Interviewer: The target is a phage tail assembly protein from Pasteurellaceae: MKKTDPNVTTVKLKAGIVRGEQTITEIQVRKPNIQALKGLKLLDLMQSDVNSIITLLPRITQPMLNKSDIDRLDVADFTKLTGAVFEVMNLNEDDTDSEDDSGKSDSSLIA

The starting minibinder is: SEEERELRREFIELLKDLKEELEEAGVPEKDLELLDRIIERMEKEPEADPGEIMVDGKKEVAKAGASELMRRGINFVMQIIKASLQ

Computed backbone of the complex, before any changes:
Amino acid sequence: MKKTDPNVTTVKLKAGIVRGEQTITEIQVRKPNIQALKGLKLLDLMQSDVNSIITLLPRITQPMLNKSDIDRLDVADFTKLTGAVFEVMNLNEDDTDSEDDSGKSDSSLIA
Amino acid sequence: SEEERELRREFIELLKDLKEELEEAGVPEKDLELLDRIIERMEKEPEADPGEIMVDGKKEVAKAGASELMRRGINFVMQIIKASLQ
């Protein structure tokens, strides 16, 4: 199983999502396109606004997380999913390939 | 093509939304002018590849020493545009 699609990352949940007798512990998160962002403010997403992330997750997860799943998420798992969203959007950090940036940003801004 | 032109209009609207949000967040006018140049190029160069416009704009924003919020906003929109071209 090889992949390495830079537009997708896989999140392993600690508590997971219980659906019936099954517990889902792996979620794929994909990079959003413009359609996925409808109704959301860009800066809210960059700043990890909780409501914005909750709205976005159903649009970019596989298996798709519905509102009931998200409402029941353990806080640590929600945090992992939020981190994955930033990873696929390349927002965790600096411009990694900028060499003329005089101050390489080492701040981990949670936008 | 017609589909490419429609996507480009969506990209322009996204960039204008970013500008409005950055302006409300207090980003300096000098940084907003850099974003204006990106938007203008997107509007006035219909045959230029939108992804290349964004890469060039990101470089200009970095070289100008724009605020971190502007640089992160430009990178965010660039990633969205590239994903939409796939």

Designer: Every structure, and every gain, loss or tie in binding, is a computational estimate rather than a measurement.

Interviewer: What is the net effect of Glu21Trp and Gln79Ala in the binder?

Designer: A large predicted loss in binding. Glu21 hydrogen-bonds to the backbone of target Leu42 and Leu43, and Gln79 to target Lys31. The replacements probably cannot reproduce those bonds, but the variant has no reliable placement to inspect.

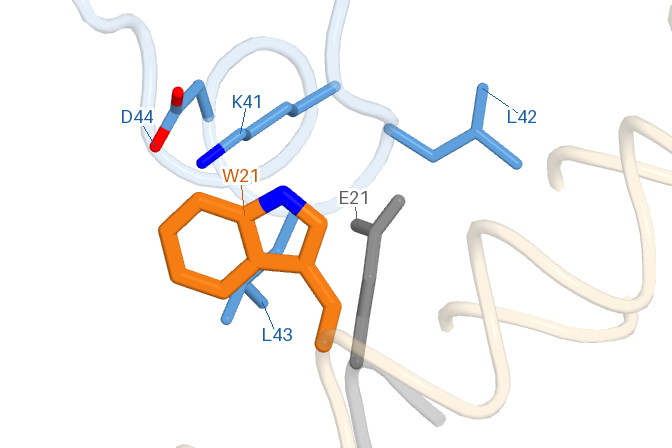
Binder change Glu21Trp, with the old side chain gray, the new one orange, and target Lys41, Leu42 and Leu43 blue. These views use one predicted model apiece and draw its polar contacts as dashes; the discussion ignores those that don't recur across predictions.

Interviewer: What would you anticipate from Phe11Gln and Glu21Gln in the binder's first helix?

Designer: A predicted decline. Gln11 still touches target Ile34, and Gln21 keeps both backbone bonds, but it stops packing against target Leu42 and the binder shifts. Losing either the greasy ring or the charge could be responsible.

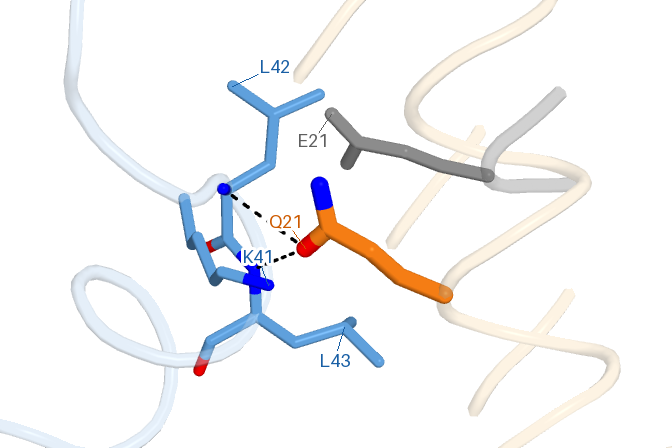
Binder change Glu21Gln beside target Lys41, Leu42 and Leu43.

Interviewer: Are Asn75His and Phe76Met, in the binder's fourth helix, likely to be harmful?

Designer: No, they are predicted to help, and this becomes the current lead. His75 gives up a backbone hydrogen bond to target Asn90, while Met76 keeps the same hydrophobic neighbours. The binder shifts, and its Glu10 gains a salt bridge to target Lys38. Flexible methionine may settle in more easily, though neither change is isolated.

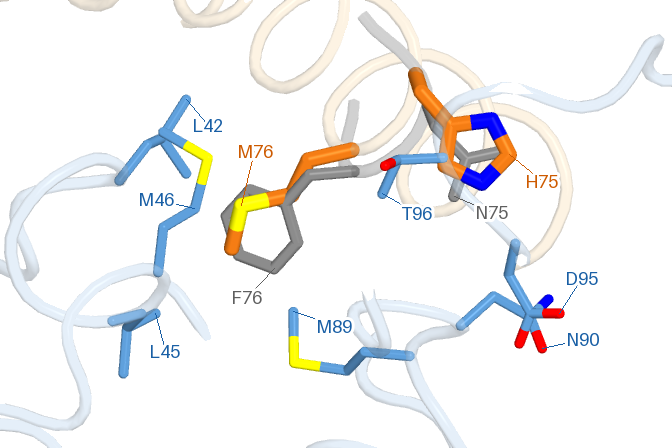
Binder changes Asn75His and Phe76Met with target Leu42, Leu45, Met46, Met89 and Asn90.

Interviewer: Tighter or looser after Ala25Tyr and Ile80Trp?

Designer: Much looser in the prediction, with no dependable binding arrangement. Binder Ile80 fits against target Asn33, Ile34 and Leu37, while binder Ala25 grazes target Leu43. Either large ring could crowd the interface.

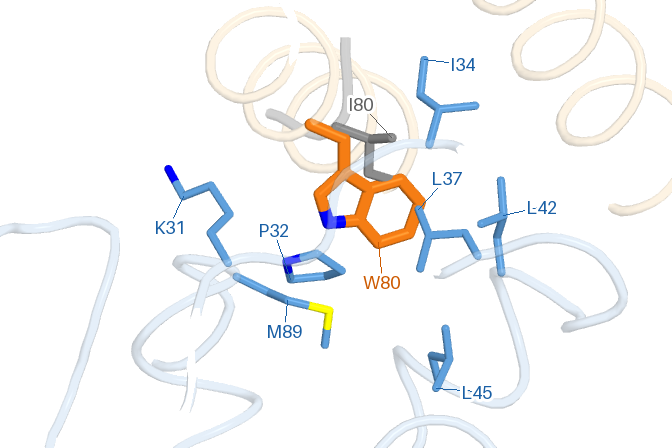
Binder change Ile80Trp among target Ile34, Leu37, Leu42 and Met89.

Interviewer: With Lys58Phe, is binding tightened or loosened?

Designer: Seemingly neither, by the prediction, so the current lead stays. This position in the binder's third helix makes no lasting target contact with either side chain, which may explain the indifference.

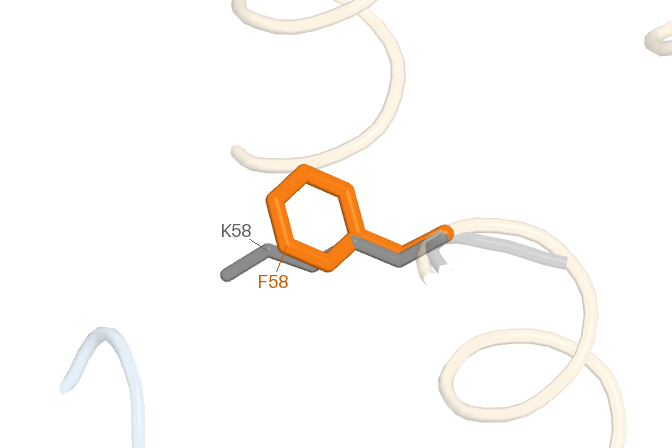
Binder change Lys58Phe, with the old binder overlaid on the new pose and no target residue close enough to draw.

Interviewer: Do Leu7Phe and Lys58Tyr strengthen binding?

Designer: No, predicted binding gets far weaker. Binder position 7 loses its faint touch on target Ile34, the pose moves, and binder Met76 leaves target Leu42. Since binder position 58 remains out of contact and tolerates phenylalanine, I suspect Leu7Phe, without proof.

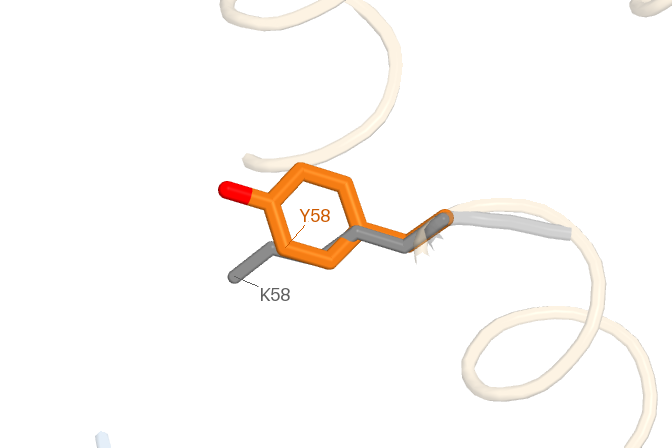
Binder change Lys58Tyr, with the old binder overlaid on the new pose and no target residue within drawing range.

Interviewer: What is the net effect of Phe11Asn and Leu18Arg?

Designer: A large computed loss, and the complex becomes uncertain. Binder Phe11 and Leu18 cover target Ile34 and Leu42, respectively. An amide and a charged group are probably poor partners for those hydrocarbon side chains.

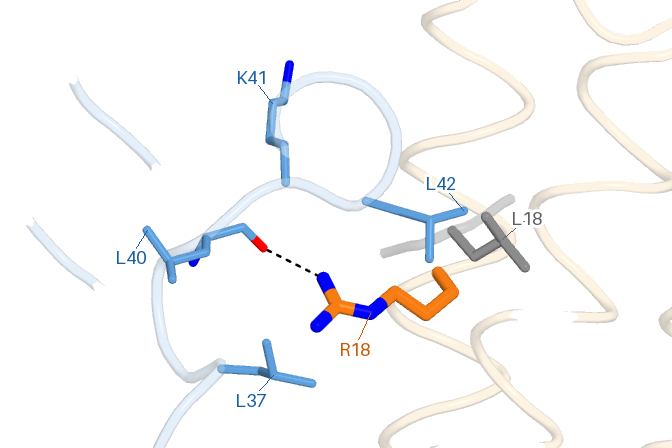
Binder change Leu18Arg near target Leu37, Leu40, Lys41 and Leu42.

Interviewer: What would you expect from Gly73Ala with Ser84Asn?

Designer: A decline in modelled binding. Ala73 packs against target Met46, and Asn84 keeps the bond to target Ile34's backbone. However, the binder shifts, losing the links from its Glu10 and Gln79 to target Lys38 and Lys31. The larger asparagine may be nudging it aside.

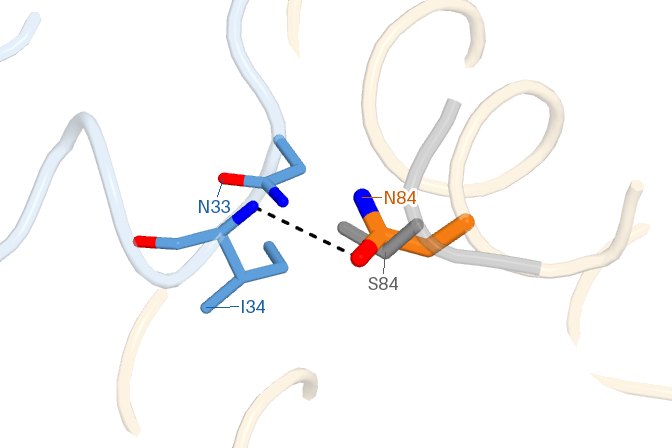
Binder change Ser84Asn beside target Asn33 and Ile34.

Interviewer: Is Leu14Trp likely to hurt?

Designer: Yes, it is predicted to hurt badly. Tryptophan keeps leucine's contacts with target Ile34 and Leu42 and adds Leu37, while binder Ile80 loses target Asn33. The contacts alone don't explain so large a drop; the ring may strain the packing.

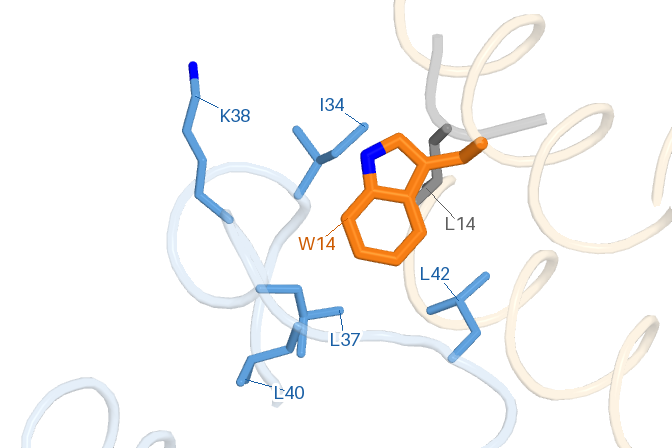
Binder change Leu14Trp against target Ile34, Leu37 and Leu42.

Interviewer: Tighter or looser after Leu69Lys and Gly73Ala?

Designer: Tighter, as modelled, and both enter the current lead. Lys69 still rests against target Leu43, plausibly through its hydrocarbon stem, and Ala73's methyl meets target Met46, which glycine hardly reaches. Binder Arg72 gains a bond to target Leu91's backbone, although binder Glu10 loses its salt bridge. The credit belongs to the pair.

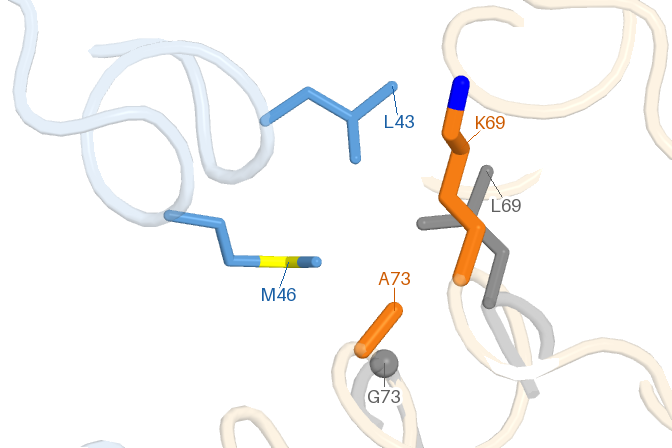
Binder changes Leu69Lys and Gly73Ala beside target Leu43 and Met46.

Interviewer: Do Leu14Val and Leu22Pro tighten or loosen binding?

Designer: They loosen it greatly in the prediction, leaving no trustworthy placement. Between them, the two binder leucines cover target Ile34, Leu42 and Leu43. Valine has less reach, and proline may disrupt the first helix right beside binder Glu21.

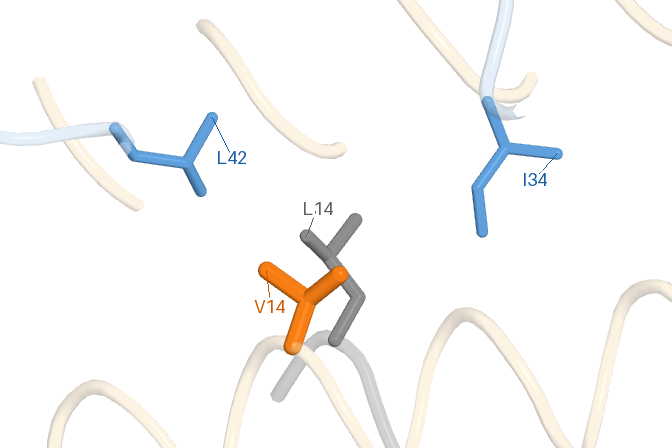
Binder change Leu14Val, overlaid on the earlier design's pose, with target Ile34 and Leu42.

Interviewer: Does Glu10Phe with His75Thr strengthen binding?

Designer: No, it is expected to be much weaker. Phe10 gains packing against target Ile34, but Thr75 lacks the bond that His75 now makes to target Asn90's backbone. An earlier step improves despite losing such a bond, so that is an incomplete explanation.

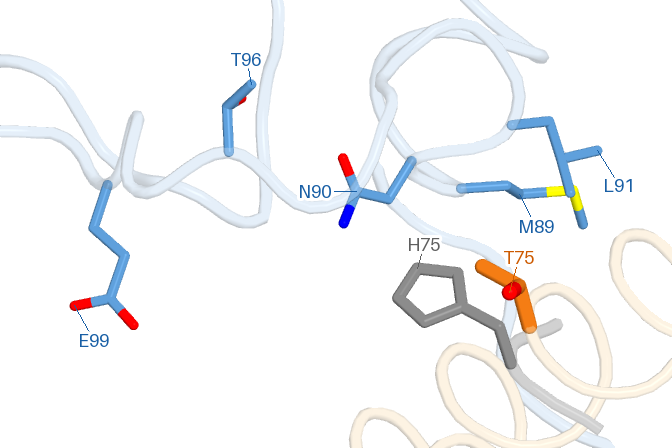
Binder change His75Thr near target Met89, Asn90 and Leu91.

Interviewer: What is the net effect of Met76Trp?

Designer: A predicted gain, making this the current lead. Tryptophan retains target Leu42, Leu45, Met46 and Met89, and trades Leu91 for Phe86. Binder His75 also gains a bond to target Met89's backbone. Some contacts disappear, including binder Lys69's with target Leu43, but the broad ring seems to fill this hydrophobic pocket better.

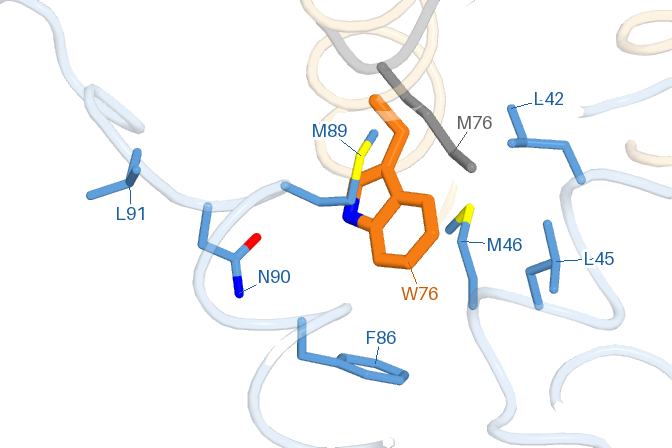
Binder change Met76Trp among target Leu42, Leu45, Met46, Phe86 and Met89.

Interviewer: What do you anticipate from Glu21Val and Gln79Tyr?

Designer: A steep predicted decline, with no convincing docked structure. Valine's side chain cannot hydrogen-bond to the target backbone, and tyrosine may not fit beside target Lys31. These two binder positions again change together, so their contributions remain entangled.

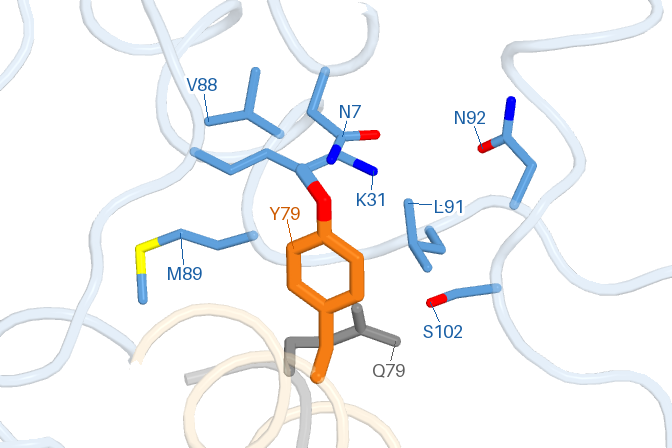
Binder change Gln79Tyr near target Asn7, Lys31 and Met89.

Interviewer: Is going back with Ala73Gly likely to be harmful?

Designer: No, it is predicted to be about neutral, and the current lead keeps alanine. Glycine only brushes target Met46, so the methyl's packing appears dispensable, at least with binder Trp76 present.

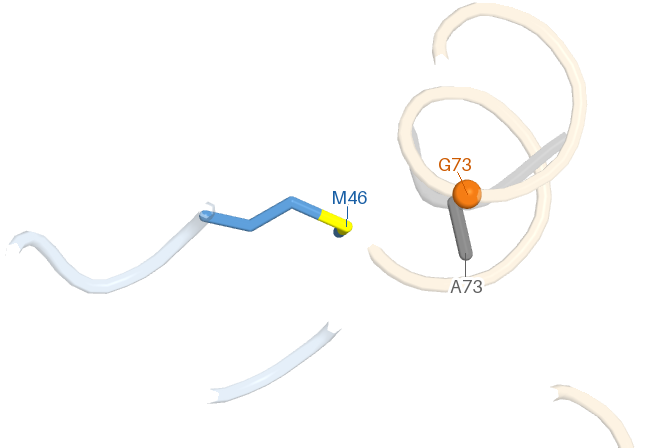
Binder change Ala73Gly beside target Met46.

Interviewer: Tighter or looser after Ala73Val?

Designer: Looser, by the computation. Valine still contacts target Met46, but binder Glu21 loses its bond to target Leu42's backbone. A branched side chain may be too bulky here, and valine also suits helices less well.

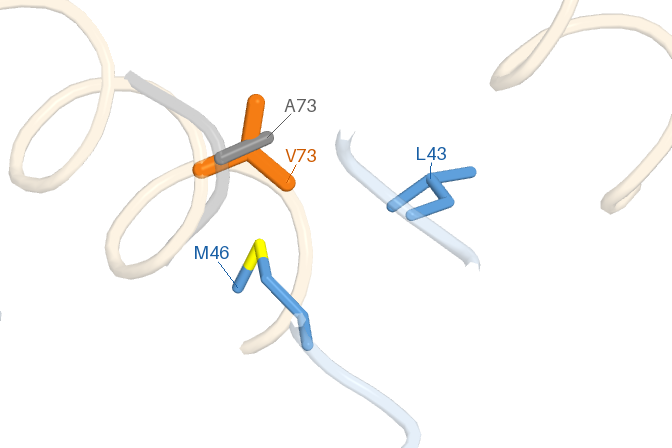
Binder change Ala73Val beside target Leu43 and Met46.

Interviewer: With Ala83Gly, is binding tightened or loosened?

Designer: Loosened, by the look of the prediction. Alanine sits against target Lys31 and Asn33, whereas glycine just skims the latter. Removing the methyl probably costs both packing and helix stability.

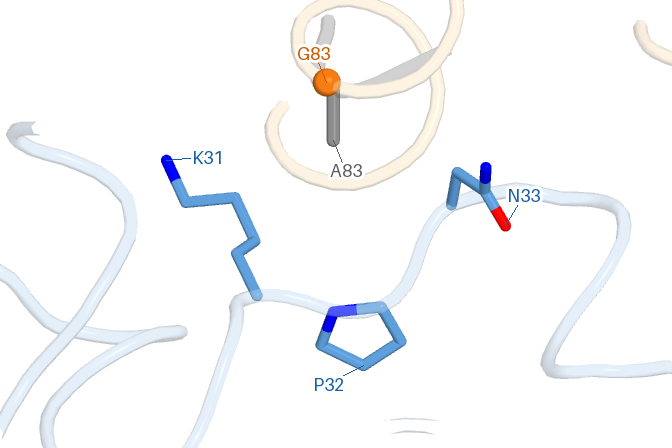
Binder change Ala83Gly with target Lys31, Pro32 and Asn33.

Interviewer: Which design comes out best overall?

Designer: The one carrying Leu69Lys, Gly73Ala, Asn75His and Phe76Trp relative to the start. It has a confidently modelled interface and is predicted to bind far better than the starting design.

Its sequence is: SEEERELRREFIELLKDLKEELEEAGVPEKDLELLDRIIERMEKEPEADPGEIMVDGKKEVAKAGASEKMRRAIHWVMQIIKASLQ

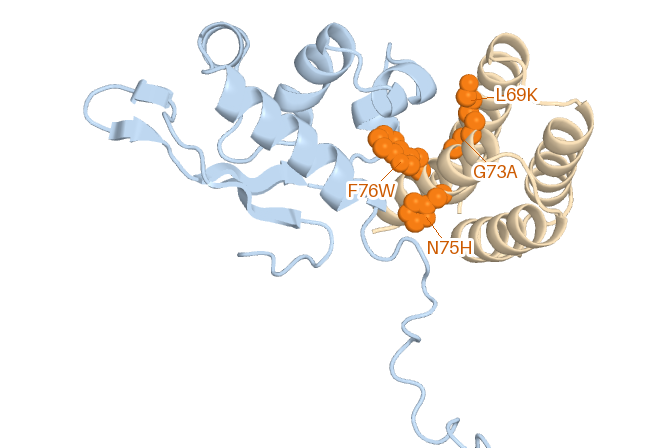
The final complex, with the target pale blue, the binder pale orange and side chains that differ from the start as orange spheres.

Interviewer: What does this target want from a binder?

Designer: The predictions favor a hydrophobic face built from the binder's first and fourth helices. Tryptophan at 76 suits the target pocket of Leu42, Leu45, Met46, Phe86 and Met89. Binder Phe11, Leu14 and Ile80 cover target Ile34, while binder Leu18 and Leu22 meet target Leu42 and Leu43.

Around that face, they favor hydrogen-bonding side chains: binder Glu21, His75 and Ser84 for the target backbone, and binder Gln79 for target Lys31. Close approaches suit small residues, with alanine or glycine at binder position 73 and alanine at 83.

In the binder, they disfavor tryptophan at 14, valine at 73 and glycine at 83. Paired changes also argue, less specifically, against polar residues at 11 and 18, proline at 22, bulky rings at 7, 10, 25 and 80, and replacing Glu21 and Gln79 together.